The target is an N-acetyltransferase from a Flavobacteriales bacterium.

Target sequence: MSDLSRIPMVNDTSSRQFEMEVDGRMAKVEYELNGTKMFLTHAKVPKSLAGKGVGAEIVERVFTFIEENNLKLVPMCSFVTAHLRKHPEWKRIVEKGVEV

Starting nanobody, numbered sequentially along the chain: EVQLVESGGGLVQTGDSLRLSCAASGSTSGISISAWFRQAPGKQRELVARVTKEGRTYYADFAKVRFTISRDTAKQTVYLQMSSLRPEDTAVYYCAVDANGDFYWGQGTQVTVSS

The two are predicted to dock like this:
């Protein structure tokens, strides 16, 4: 419930998406990876999970993954862009020349 | 739902130019980002260029000088103007958009550049 930190995120590289299963429902962040650049194309959070912080949690985990793997973020969806604007400290992982 | 249809691909020679078109239909008012990707045989799909609804562009390094992305909002069409084409530009070129939080891909158009 309030302890989303204990729920694992899976990187399904064959489907090119990060997944978190919360209360039997799947939140996802889809991507394309090319070289060191990770293009986050779609963030999908089931409506039944709305208001529980799942969207922010999976995006934070994906950003952490990007940083820990020495990748650079290219946001391709408005959900990710909105998160970057709320948490501008994460702009440190954004690819040089990409305006958010 | 948004549907994307690419056109303008074909077989050309080194040094030629091509203009790819991507016509969007359906619920297009929510499009916030439009992009072109490409995929050569045996390689990963890679971004060529993207443009926001505000007109802000980003280009891959290989595309910065030779390619231009643009939008015609009235026609709901995104273009990729490619010049000085090289054999390494041979790929399937895909149009893609973010619309209201959903991401849509076109079917792709083949570009083949012969030496």

All structures and binding changes below are computed from models of the interface, and none is measured.

## Variant 1

The binder's Gly101, in CDR3, hydrogen bonds through its backbone to target His42. Substituting Gly101 to Leu is predicted to be neutral, and the starting design remains the parent. Leucine keeps the bond, which needs no particular side chain, and adds no contact of its own.

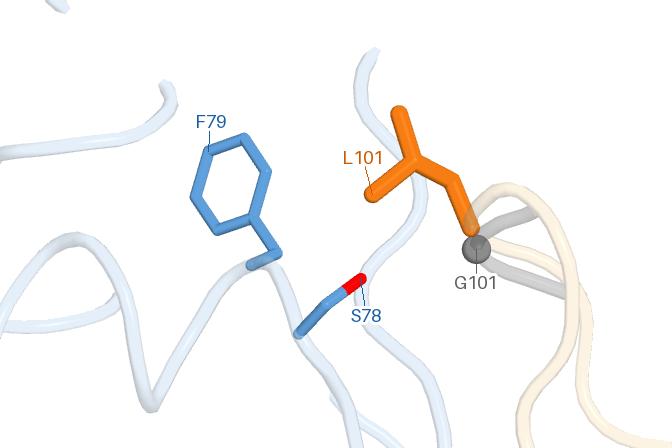
Gly101 to Leu near target Ser78 and Phe79, with the old side chain gray, the new one orange and target residues blue. Throughout, dashed lines are the polar contacts of just the one model drawn; some don't hold up in repeat predictions, and the text doesn't count them.

## Variant 2

The substitutions are Ile33 to Val in CDR1, and Arg50 to Glu and Arg56 to Phe in CDR2. Binder Ile33 and Arg50 rest against target Met76, while Arg56 grazes target Glu99. Predicted binding is weaker, and the parent is kept. The variant has no reliable placement on the target. Shorter side chains may cover Met76 less well, but the three effects cannot be separated.

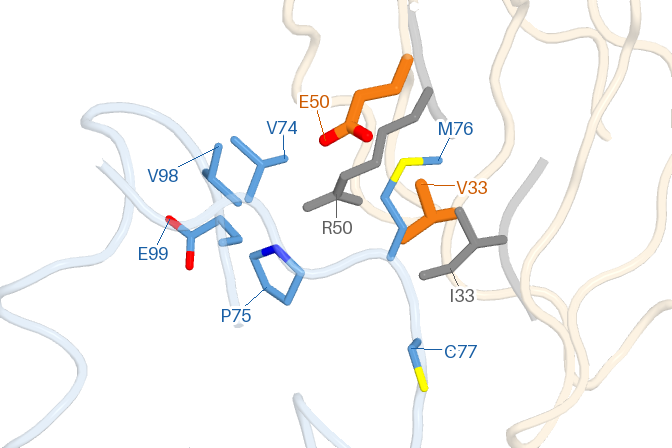
Arg50 to Glu and Ile33 to Val, with target Pro75, Met76 and Glu99.

## Variant 3

Arg50 to Glu is paired with Tyr58 to Trp. Binder Arg50 contacts target Met76, and Tyr58, also in CDR2, hydrogen bonds to target Lys37 and lies against Glu95, Gly97 and Val98. This variant scores below the parent and is dropped. Its binding position is uncertain. Glutamate would bring negative charge near an acidic target loop, and tryptophan lacks tyrosine's hydroxyl, so either could contribute.

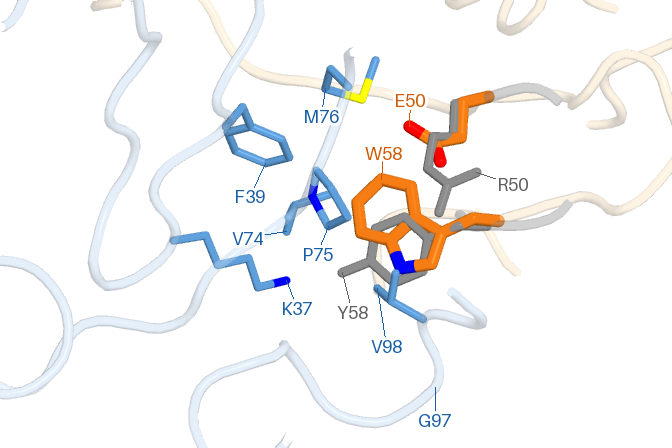
Tyr58 to Trp and Arg50 to Glu, overlaid on the parent's pose, with target Lys37, Phe39, Met76 and Val98.

## Variant 4

Binder Lys53, in CDR2, has no consistent contact with the target. Lys53 to Ser is predicted to be harmless but brings no gain, so the parent stands. That fits a position outside the interface, although the modelled placement of this variant is unreliable.

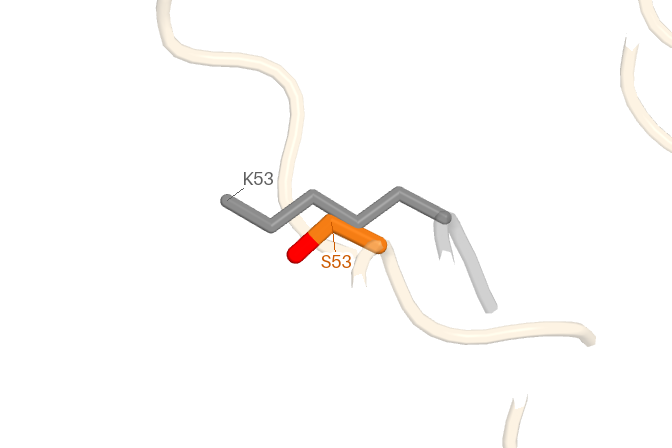
Lys53 to Ser, with no target residue close enough to show.

## Variant 5

This variant combines Ser29 to Phe in CDR1, Arg56 to Asn in CDR2 and Asn100 to Gln in CDR3. Of the old residues, only Arg56 reaches the target, brushing Glu99. The modelled interaction gets much stronger, and the variant becomes the parent.

Binder Asn56 settles against target Glu99, Gln100 lightly touches target Ser78, and Phe29 stays out of contact. Binder Arg50 gains a hydrogen bond to the backbone of target Pro75, Tyr58 gains one to target Glu95, and Asp98 now contacts target Ser78, while Asp102 loses its packing on target His42. The interface appears to seat more closely, but no single substitution can be credited.

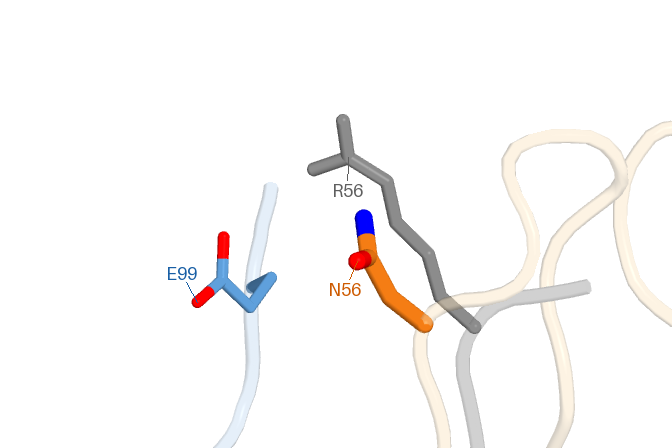
Arg56 to Asn beside target Glu99.

## Variant 6

Thr57 to Trp enlarges a CDR2 residue that only skims target Gly97. The substitution is predicted to be harmful and is not kept. Tryptophan makes no closer contact, and binder Arg50 loses its bond to the target Pro75 backbone. The bulky ring may shift CDR2 while adding nothing to the interface.

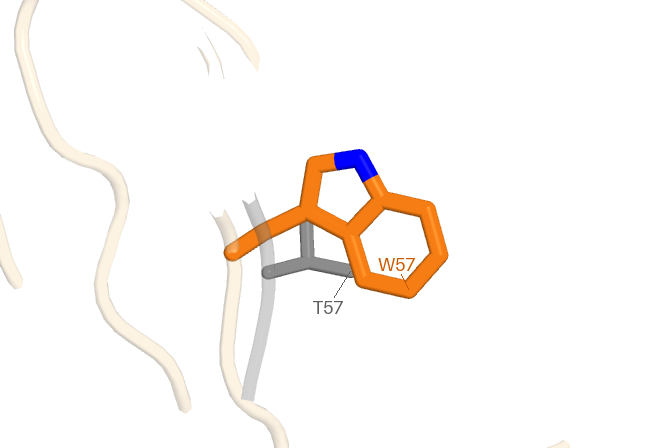
Thr57 to Trp, with no target residue near enough to draw.

## Variant 7

CDR3 receives Gly101 to Glu and Phe103 to Ser. In the parent, the Gly101 backbone hydrogen bonds to target His42 and Ser78, and Phe103 lies against target Thr41, His42 and Met76. The pair is predicted to be highly beneficial, and this variant is the new parent.

Binder Glu101 only brushes target His42 and Ala43, and Ser103 retains contact with His42. Binder Tyr58 now reaches target Phe39, and Asp98 reaches target Met76. The substituted residues themselves lose contacts, so the gain may be indirect. Removing the ring could let neighbors approach, although glutamate's share is unknown.

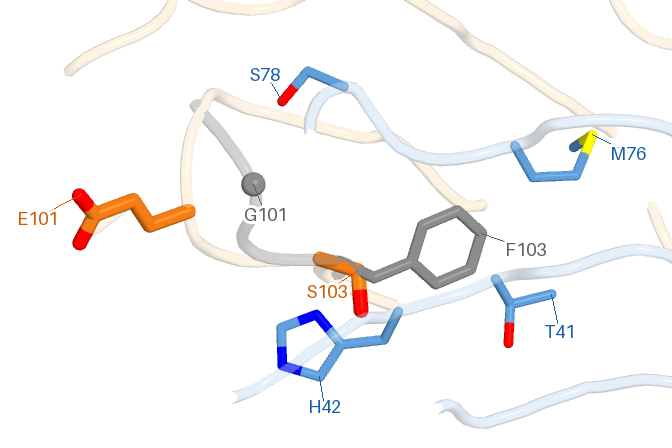
Phe103 to Ser and Gly101 to Glu, with target Thr41, His42, Met76 and Ser78.

## Variant 8

The substitutions are Arg50 to Leu, Asp98 to Pro and Ser103 to Gln. Binder Arg50 bonds to the target Pro75 backbone and contacts Met76. Asp98, in CDR3, sits against target Met76, Cys77 and Ser78 and hydrogen bonds to Ser78, while Ser103 touches target His42. Predicted binding is much weaker, so the parent stays. No dependable complex emerges. Neither the leucine nor the proline side chain can hydrogen bond, which plausibly removes polar anchors on both sides of target Met76.

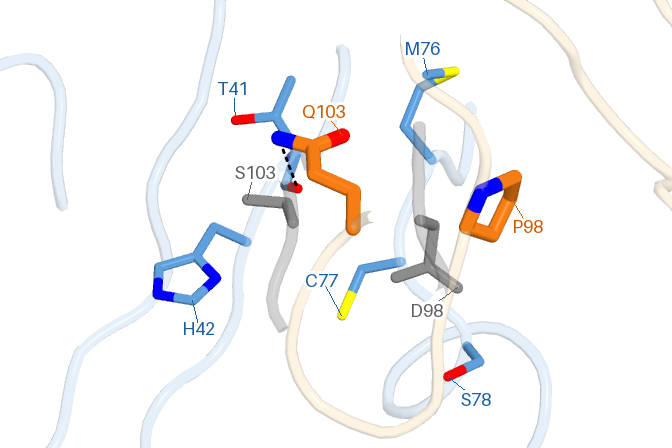
Asp98 to Pro and Ser103 to Gln, with target His42, Met76, Cys77 and Ser78.

## Variant 9

Ala35 to Val alters a CDR1 residue at the fringe of target Met76, and Asn56 to Lys alters the binder's contact with target Glu99. The variant scores far below the parent and is discarded. Val35 presses against Met76, but binder Leu47 and Arg50 lose contact with it, and Tyr58 leaves target Phe39. Lys56 touches Glu99 without forming a salt bridge. Valine may hold Met76 away from its other partners, though lysine could also be responsible.

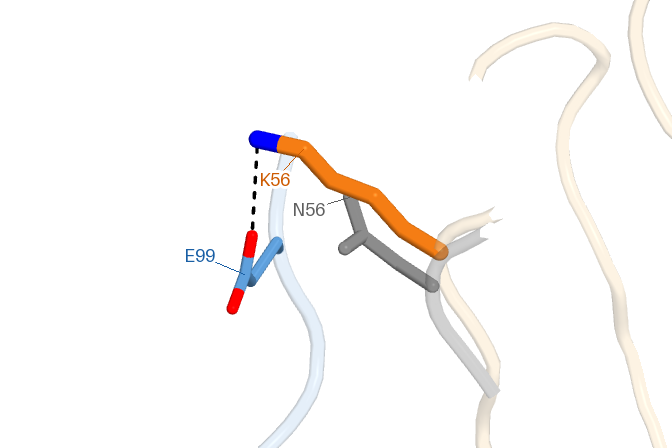
Asn56 to Lys beside target Glu99.

## Variant 10

Ala35 to Asp accompanies Arg50 to Lys. Binder Ala35 grazes target Met76, while Arg50 rests on it and bonds to the target Pro75 backbone. The combination is predicted to be strongly deleterious, leaving the parent in place. The variant's orientation is unresolved. Aspartate would put a charge beside a nonpolar methionine, and lysine keeps arginine's charge without its reach or its flat hydrogen-bonding head.

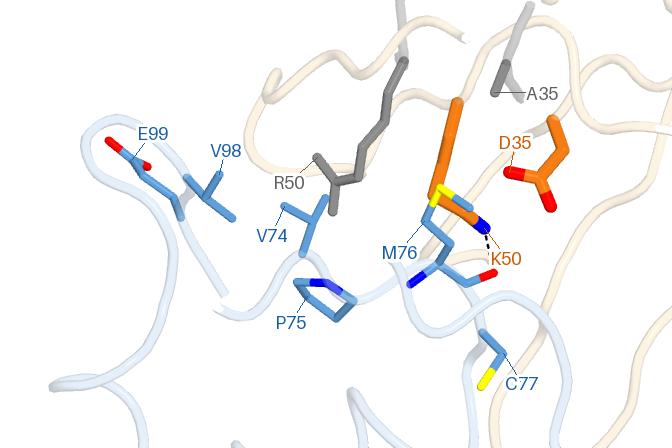
Arg50 to Lys and Ala35 to Asp, with target Pro75, Met76 and Glu99.

## Variant 11

This variant carries Ala35 to Pro, Asn56 to Arg and Asp98 to Thr. The old residues respectively brush target Met76, contact Glu99, and lie along Met76 to Ser78 with hydrogen bonding to Ser78. The modelled interaction gets far weaker, and the parent is retained. No trustworthy placement is available to explain this. Proline may distort the binder's backbone, and threonine may not reproduce aspartate's hydrogen bonding.

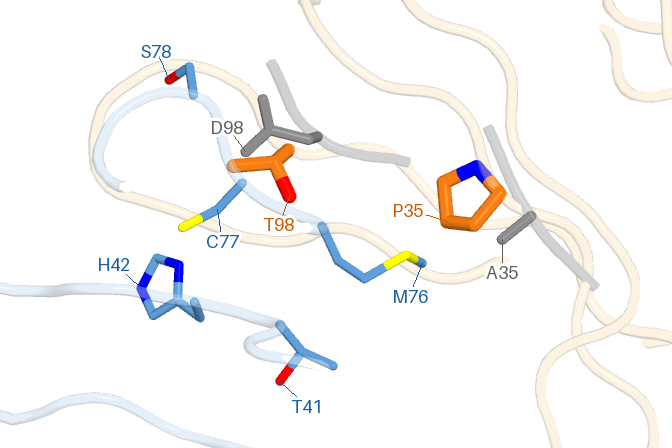
Asp98 to Thr and Ala35 to Pro, with target Met76, Cys77 and Ser78.

## Variant 12

Ser32 to Gly removes a CDR1 side chain in marginal contact with target Ser78. This is predicted to be helpful, and the variant becomes the parent. Gly32 itself makes no lasting contact. Binder Arg50 adds a hydrogen bond to the target Glu99 backbone and Ser103 adds one to target His42, while Leu47 and Asp98 lose contact with target Met76. Glycine's small size or flexibility may allow a shift that favors these polar contacts.

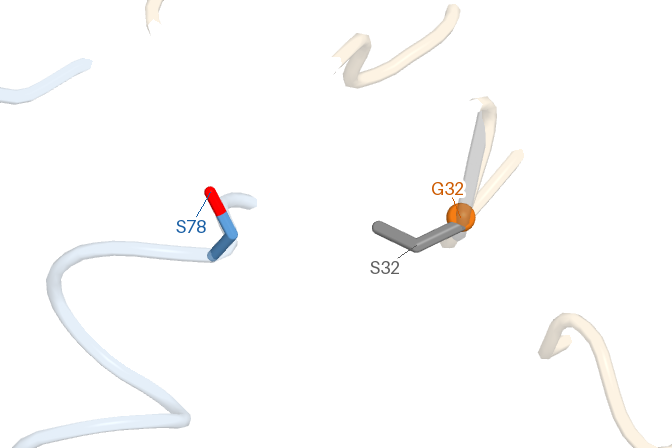
Ser32 to Gly near target Ser78.

## Variant 13

Asp98 to His and Asp102 to Gln each remove a negative charge from CDR3. Binder Asp98 contacts target Cys77 and Ser78 and bonds to the Ser78 backbone, whereas Asp102 only skims target His42. Predicted binding is far weaker, and the parent is unchanged. The complex cannot be modelled with confidence. Position 98 is the likelier cause, since it has the closer contacts, but this is not isolated.

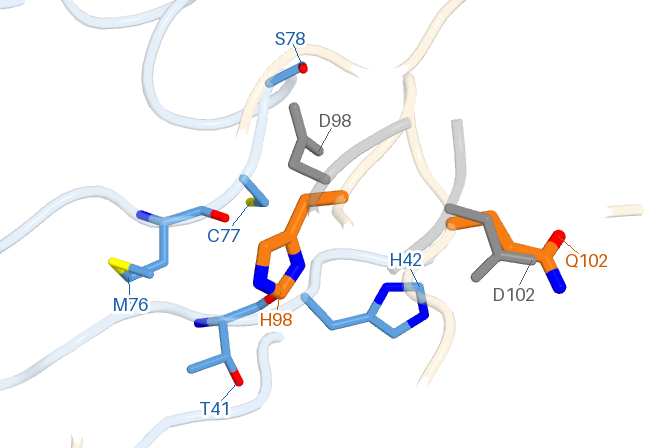
Asp98 to His and Asp102 to Gln, with target His42, Cys77 and Ser78.

## Variant 14

The substitutions are Tyr58 to Asn and Ser103 to Tyr. Binder Tyr58 hydrogen bonds to target Lys37 and Glu95 and lies against Phe39 and Val98. Ser103 bonds to target His42 and the Thr41 backbone. Together they are predicted to be very harmful and are not kept.

Asn58 retains only target Val98, and Tyr103 leans on target Thr41 and His42 without hydrogen bonding. The binder's framework also loses contacts with target Glu32, Asn34 and Thr41. Asparagine is probably too short to span tyrosine's site, and a ring at 103 may push the framework away.

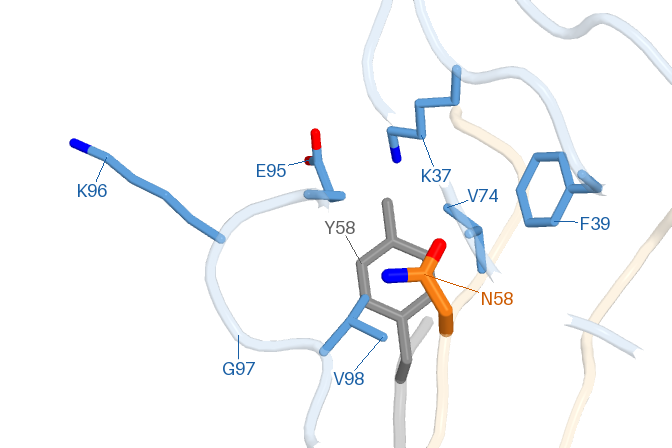
Tyr58 to Asn, with target Lys37, Phe39, Glu95 and Val98.

## Variant 15

Arg50 to Gln is combined with Gln100 to Leu. Binder Arg50 bridges the backbones of target Pro75 and Glu99 while contacting Met76, and the Gln100 backbone bonds to target Ser78. This variant scores far below the parent, which is kept. Gln50 only grazes target Phe39 and Val74 to Met76, and Leu100 merely brushes Ser78. Binder Ala35 moves against Met76, but Tyr58 and Ser103 lose hydrogen bonds. Glutamine seems too short for arginine's bridge, though leucine may contribute.

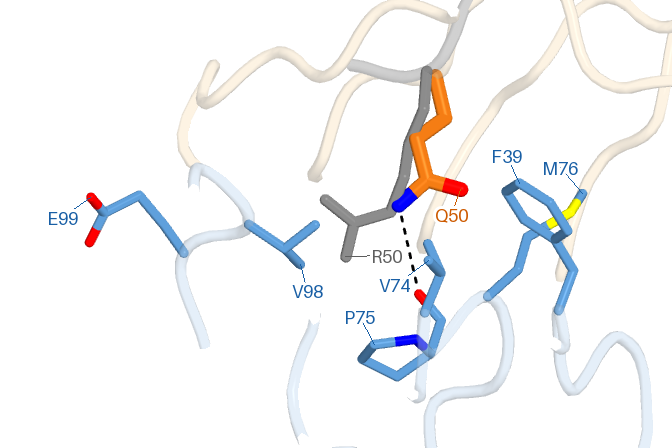
Arg50 to Gln, with target Phe39, Pro75, Met76 and Glu99.

## Variant 16

CDR3 receives Asp98 to Tyr and Glu101 to Asp. Binder Asp98 sits against target Cys77 and Ser78, bonding to the latter's backbone, and Glu101 lightly touches target His42. The modelled interaction gets much weaker, so the parent stays. The variant finds no well-defined position. Shortening a peripheral glutamate seems less likely to matter than replacing the compact acceptor at 98 with a large ring.

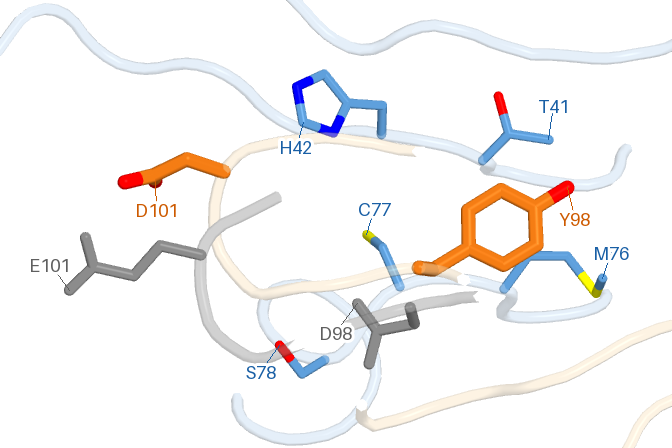
Asp98 to Tyr and Glu101 to Asp, with target His42, Cys77 and Ser78.

## Variant 17

Ile33 to Met changes a CDR1 residue that rests on target Met76. The substitution is predicted to be strongly deleterious and is dropped. Met33 reaches target Pro75 as well as Met76, and binder Asn56 gains a hydrogen bond to target Glu99. However, Arg50 loses its bonds to the target backbone, and Tyr58 loses its bond to target Glu95. The longer side chain probably intrudes where Arg50 meets Pro75.

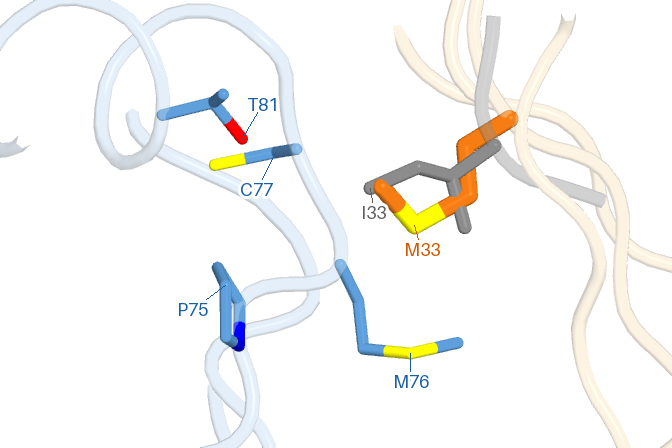
Ile33 to Met, with target Pro75, Met76, Cys77 and Thr81.

## What the predictions favor

The best design is variant 12, whose predicted binding is much stronger than the starting nanobody's and whose interface is modelled with confidence. It carries Ser29 to Phe, Ser32 to Gly, Arg56 to Asn, Asn100 to Gln, Gly101 to Glu and Phe103 to Ser.

Final sequence: EVQLVESGGGLVQTGDSLRLSCAASGSTFGIGISAWFRQAPGKQRELVARVTKEGNTYYADFAKVRFTISRDTAKQTVYLQMSSLRPEDTAVYYCAVDAQEDSYWGQGTQVTVSS

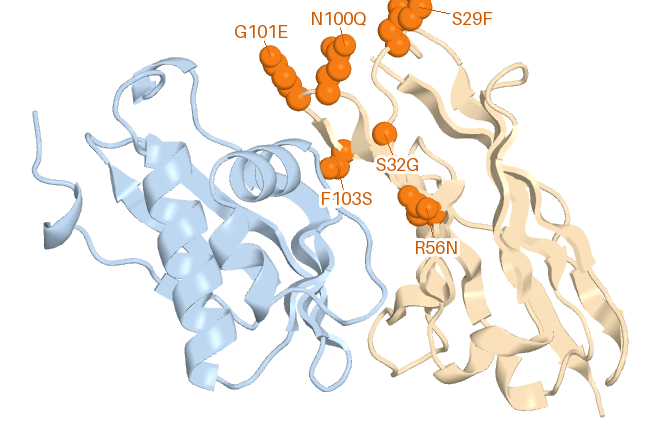
The final complex, with the target pale blue, the binder pale orange and side chains that differ from the start as orange spheres.

The predictions favor a close nonpolar fit around target Met76, supplied by binder Ile33 and Phe37, with a small alanine at 35. Hydrogen bonds surround this center. Arginine at 50 reaches the backbones of target Pro75 and Glu99, tyrosine at 58 spans target Lys37, Phe39 and Glu95, and aspartate at 98 meets the target Ser78 backbone. Every variant replacing one of these three scores below its parent, though always alongside other substitutions. The binder's framework completes the interface, with Arg45 forming a salt bridge to target Glu32, Leu47 against Phe39 and Trp105 against Thr41.

Compact residues appear to suit the edges: glycine at 32 and, on less direct evidence, asparagine at 56 and serine at 103. The predictions argue against a longer side chain at 33, a bulky ring at 57 and, more tentatively, anything larger than alanine at 35, especially where the added contact costs existing hydrogen bonds.